# A nanobody against a mixed surface on an FMN-binding protein

A surface that mixes oily and charged groups poses two problems: a binder must cover the nonpolar side chains closely, and it must leave the polar ones with partners or access to water. The site considered here, on the FMN-binding protein of Xianfuyuplasma coldseepsis, combined helices, a tyrosine-rich strand and an acidic tail.

The target sequence, possibly one domain of the protein: MFITLSQNMKTINAITIPEVDITSWEDTVVQGEYYYKDQIGATVEVTITDGTITDIRFIEHLYGLGGKAEVIIDDIIAQQTLQVDDVAGATTSSHVIKLAILNALEEE

The starting nanobody (VHH): EVKLVESGGGLVQPGGSLRLSCAASGSRFSFQLMGWYRQTPGKQRDLVADILRSGDPNYGDSVKGRFTISRDNTKNTVYLQMNSLKPEDTAVYYCYGVTPIRADYWGQGTQVTVSS

A model of the two together, with the target as the first chain:
């Protein structure tokens, strides 16, 4: 019970988020999720067209900072990489969103 | 397929020691966190200890000072040295781990029994 929120945040924030190459992918819609201890996580739907991410839609976002961190998807789509800056003041939610997207792309 | 395989469980007298090992295989990604939970029948799994890839450990209150967690990142293996064992340490011990792809990898469990 007493794994502190700070330990969970420390774990998530320390995860390195790798590059993903989708440039050869056919058009598709994939779903990914990443949940830590069923208390911090996200489920997203990622639309891929012509080997690029064209849309990311939230199905679920648990951490209480959904609106603030959710703007990170704009940077991801604009830059076509998960290697964008985290949203200031919402590092853990930013990582969880990126990890959910990664899960969608690595599970293909 | 990612697998976590525990070893080192068994029967030991009170005051004795055991060393658990858990080897991870099949992951394309490093385990950022590896650790141990334990469960007795009819109860939830309780955190025993976990350790970040950096070597930063965390312990449940009931095992502090008696158990030591460590890891060998080159072997993708986590260890739990259990000293001064008590009958209340009797449980199934589960290895668990976290990667960028999935948070809840679990082993099959290994039984530890502390009994006179």

Residues are numbered sequentially along each chain, without an antibody numbering scheme. All structures were computer models, and the effects on binding were predicted from them rather than measured.

In the starting model, the binder's CDR3 loop lay against target I15, Y34, Y36 and L102. CDR1 and CDR2 met the helix carrying target K10 and T11, and CDR1 also reached target P18 and E106. Each step made one edit to the running best, initially this design.

## CDR3 and the CDR2 edge

The first step, R102Q, replaced a CDR3 arginine that only grazed target Y34. The predicted binding outlook was strongly negative. No reliable pose emerged, which so slight a contact did not explain. Losing a positive charge near an acidic target may have mattered.

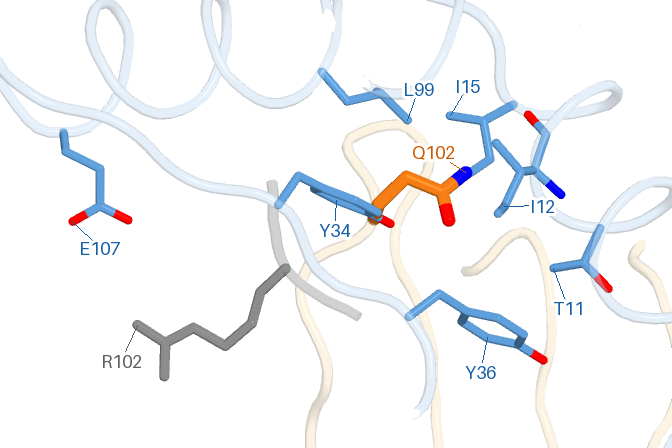
R102Q laid onto the earlier design's pose near target I15, Y34 and E107, with the old side chain gray, the new one orange and target residues blue. Each close-up shows one of several predicted models, with close polar atoms joined by dashes; the description keeps to bonds found in a majority of the models.

Consider next T99I, at a CDR3 residue whose backbone hydrogen-bonded to target Y34. Relative to the running best, predicted affinity fell sharply, and the complex could not be modelled with confidence. Isoleucine has the same backbone groups, so the threonine side chain may have helped to shape the loop.

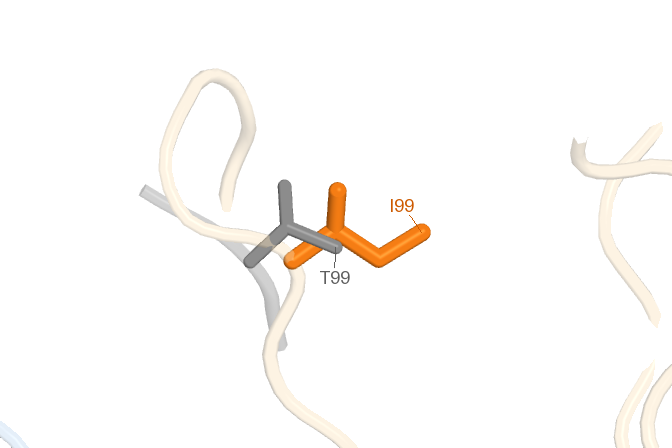
T99I, with no target residue close enough to be drawn.

A103S added a hydroxyl to a CDR3 alanine resting on target Y34 and Y36. Here the edit kept predicted binding about steady. Serine retained both contacts and hydrogen-bonded to the backbone of target Y35. Such a bond replaces bonds to water, which may explain the lack of net gain.

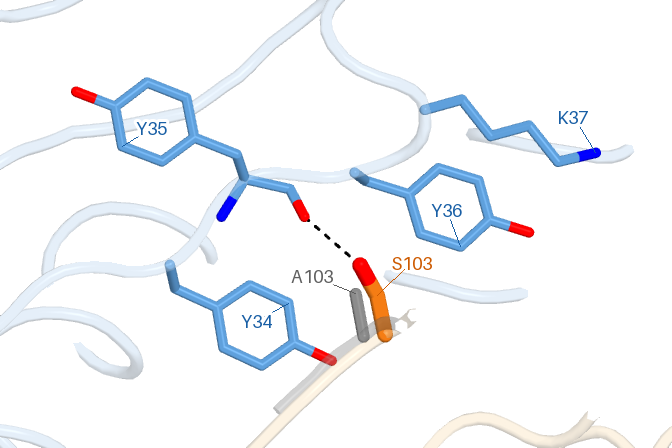
A103S beside target Y34, Y35, Y36 and K37.

N58Y enlarged a CDR2 residue that lay against target Q7. Introduced into this binder, it was a neutral change for predicted binding. The tyrosine still touched only Q7, so its ring apparently found little extra surface to cover.

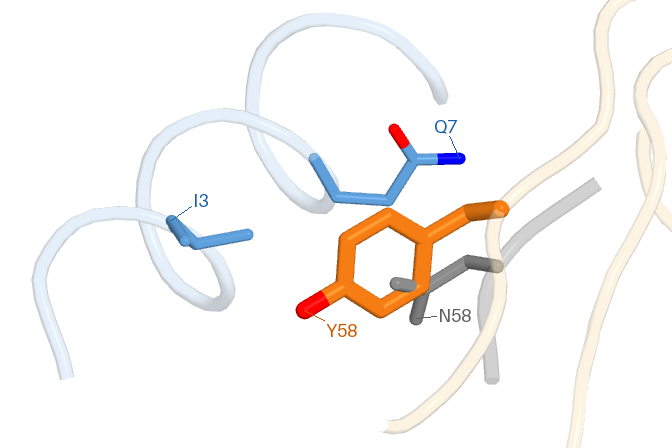
N58Y beside target I3 and Q7.

D104E lengthened a CDR3 aspartate that brushed target Y35 and K37. The computed outlook was much poorer, and no dependable pose was found. With the charge unchanged and the contacts marginal, the interface offered no clear explanation. The shorter side chain may have supported the loop's conformation.

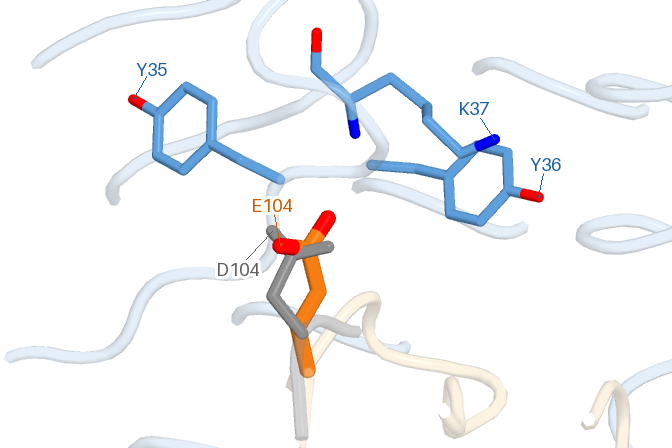
D104E laid onto the earlier design's pose near target Y35, Y36 and K37.

The next edit was I101N. This CDR3 isoleucine packed against target L102 and E106, while its backbone hydrogen-bonded to target N103. Predicted affinity was greatly lowered, and the variant had no convincing placement. A polar amide was probably a poor substitute for hydrocarbon against the target's leucine.

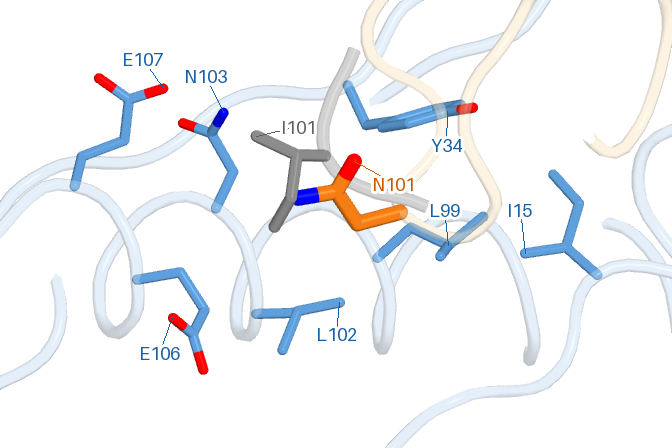
I101N laid onto the earlier design's pose near target L102, N103 and E106.

## Around the target's helix and tyrosine strand

L33M exchanged a CDR1 leucine, which sat against target T11, for a more flexible nonpolar residue. The edit left modelled binding essentially level. Methionine kept the T11 contact and also reached target Y36, but apparently served no better than leucine. The starting design remained the running best.

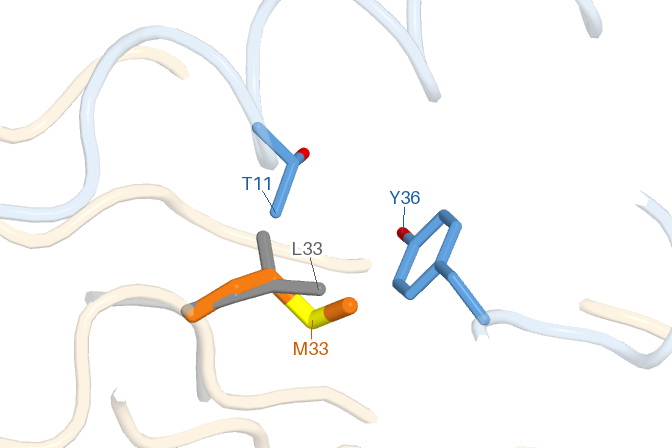
L33M beside target T11 and Y36.

V98Y put an aromatic ring in place of a CDR3 valine that touched target Y36. It was a major setback for predicted binding, and left the pose uncertain. Tyrosine was probably too bulky or rigid for the space beside the target's own ring.

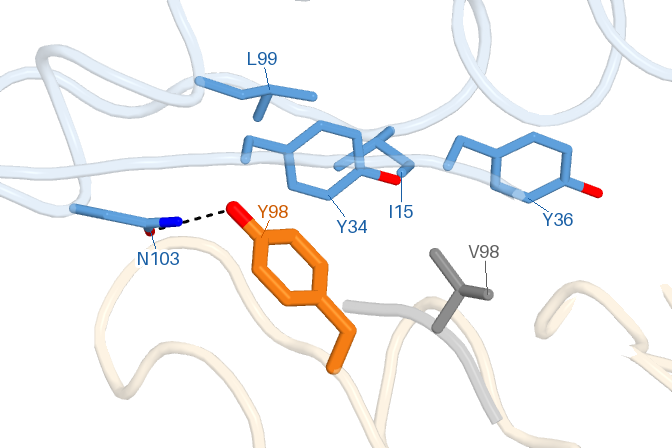
V98Y among target I15, Y34, Y36 and L99.

A103P returned to the alanine on target Y34 and Y36. The predicted outlook was positive, and the variant became the running best. Proline kept both contacts; elsewhere, binder P100 gained contact with target P18, while binder V98 lost its contact with Y36. Proline restricts the backbone and packs well on aromatic rings, so it may have steadied the loop in a way that alanine and serine did not.

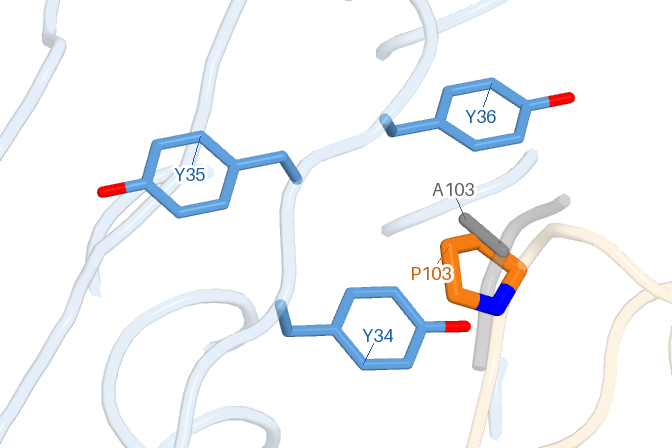
A103P against target Y34, Y35 and Y36.

## CDR3, CDR1 and the acidic tail

Consider I101V, which shortened the isoleucine that packed on target L102 and E106 and made a backbone bond to target N103. Relative to the running best, predicted affinity was raised, and the edit was carried forward with A103P. Valine kept L102 and the backbone bond, and in this model touched target E108 instead of E106. Binder S27 gained a hydrogen bond to E108, and binder P103 reached target Y35. Unlike asparagine, valine preserved a nonpolar contact, and its smaller size may have let the loop and tail settle together.

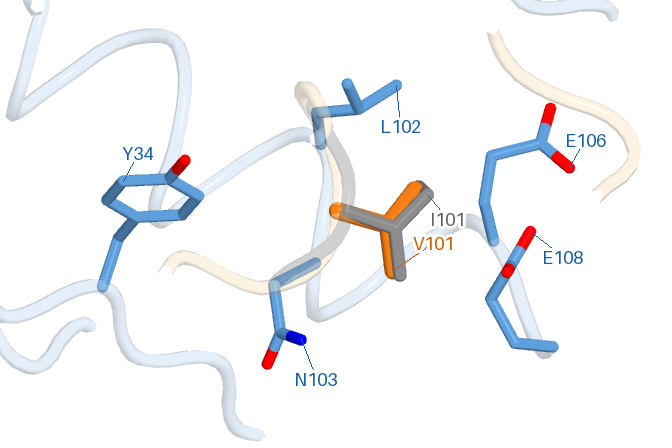
I101V near target L102, N103, E106 and E108.

R102K revisited the arginine at the fringe of target Y34. Here the edit held expected binding roughly constant, and it was not retained. Lysine made the same glancing contact. Set beside the earlier glutamine, this suggested that positive charge mattered more than arginine's particular shape.

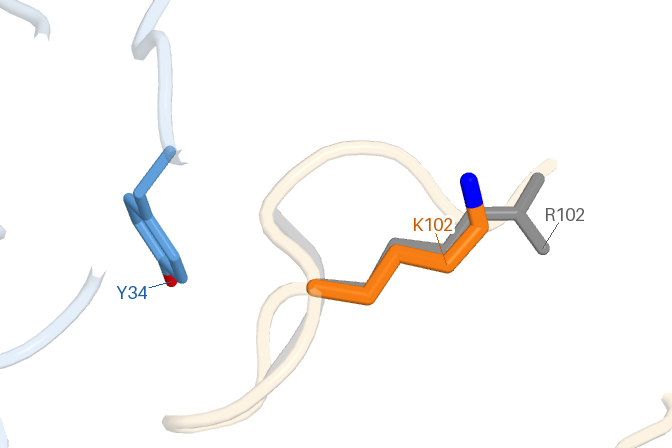
R102K beside target Y34.

S27H replaced the CDR1 serine that hydrogen-bonded to target E108. In this binder, it was a severe setback for predicted binding, with no trustworthy pose. Histidine can also donate a hydrogen bond, but its ring may not have fitted where a small hydroxyl did.

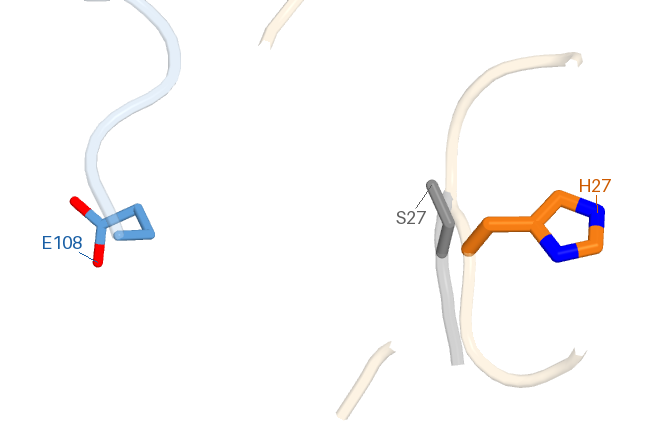
S27H beside target E108.

P100M changed the CDR3 proline lying on target I15 and P18. The predicted outlook was strongly negative, and the binder could not be placed reliably. Methionine is also nonpolar, so the loss more likely reflected proline's compact shape or its restraint of the backbone.

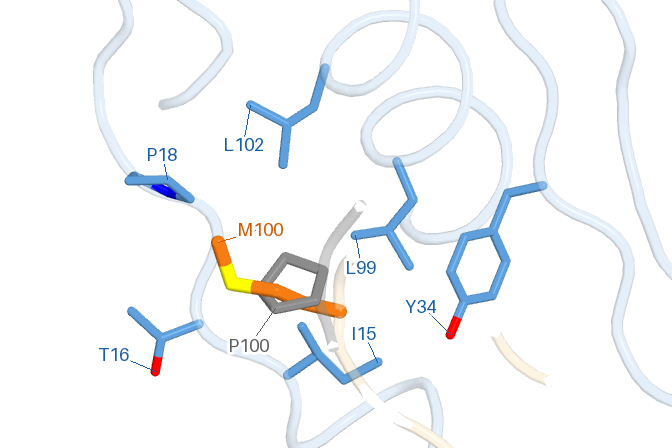
P100M near target I15, T16, P18 and Y34.

## Beside target T11 and I15

Consider V98L, at the valine that in the current model again touched target Y36. Computed affinity rose relative to the running best, and the edit joined A103P and I101V. Leucine spanned target Y36 and I15, while binder Q32 gained a hydrogen bond to the backbone of target T16. One extra carbon plausibly filled a gap that valine left open, without the bulk of tyrosine.

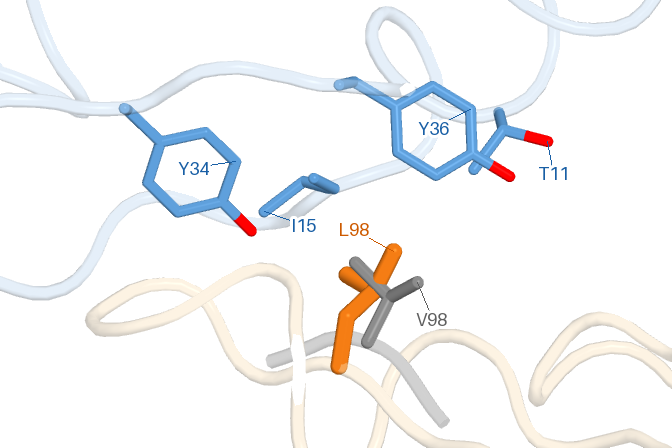
V98L among target T11, I15, Y34 and Y36.

L33G removed the side chain that CDR1 laid against target T11. Here the edit lowered predicted binding drastically, and no credible pose remained. Glycine probably left a cavity and may also have loosened the backbone.

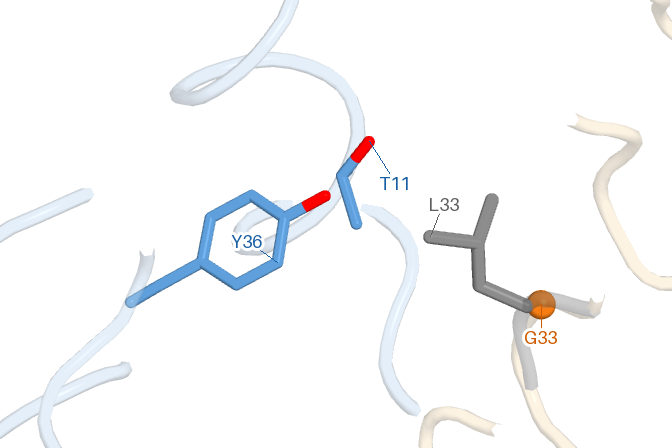
L33G laid onto the earlier design's pose near target T11 and Y36.

L33S put a small polar residue in place of the same leucine on target T11. This too was a large setback for predicted binding, again without a settled pose. Since methionine had been tolerated, the two losses suggested a need for nonpolar bulk at this position.

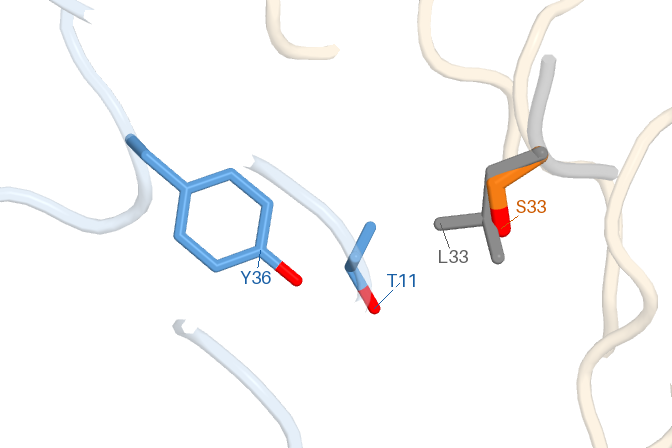
L33S near target T11 and Y36.

## The base of CDR3

Y105F removed the hydroxyl from a CDR3 tyrosine that hydrogen-bonded to target E108. The predicted outlook was neutral, and the edit was not retained. Phenylalanine packed against E108, as did binder V101 and R102. Binder T99 gained a hydrogen bond to that glutamate, while the backbone of binder R28 lost one. The tail apparently found other partners, which may have offset the missing hydroxyl.

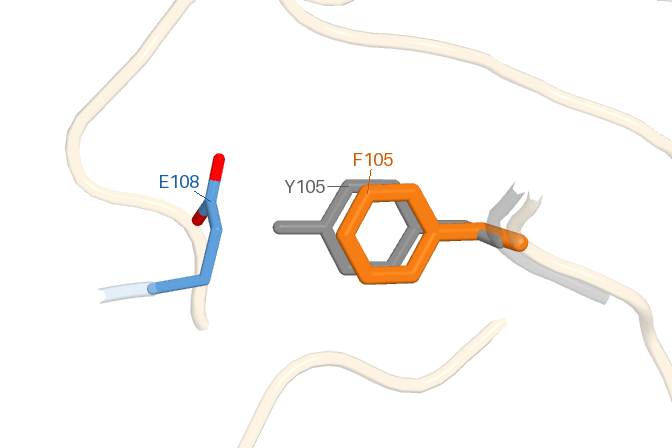
Y105F beside target E108.

## What the target asks of a binder

The best design overall carried V98L, I101V and A103P. It was predicted to bind far better than the starting nanobody, and its interface was modelled with confidence.

The final sequence: EVKLVESGGGLVQPGGSLRLSCAASGSRFSFQLMGWYRQTPGKQRDLVADILRSGDPNYGDSVKGRFTISRDNTKNTVYLQMNSLKPEDTAVYYCYGLTPVRPDYWGQGTQVTVSS

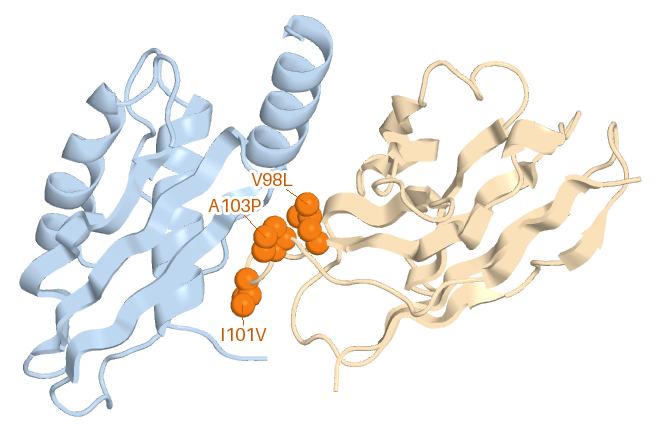
The whole final complex, with the target pale blue, the binder pale orange and side chains that differ from the start shown as orange spheres.

The predictions favored a compact, nonpolar CDR3 face. In the final model, binder L98 bridged target I15 and Y36, P100 covered target I15 and P18, V101 met target L102, and P103 rested on target Y34 and Y35. Backbone hydrogen bonds from binder T99 and V101 to target Y34 and N103 accompanied this packing. In CDR1, position 33 called for leucine or methionine against target T11.

Around this core, the predictions favored serine at binder position 27 beside target E108, threonine at 99, a positive charge at 102 and aspartate at 104. The salt bridges from binder R28 to target E106 and from binder D56 to target K10 persisted, although no step tested them. Positions 58 and 105 accepted the alternatives tried.

The models argued against small residues at binder position 33, bulky rings at 27 or 98, a polar amide at 101 and a flexible chain in place of P100. They also warned against assuming that lightly contacting CDR3 residues were free to change. The predicted gains came from small adjustments of nonpolar shape within that loop.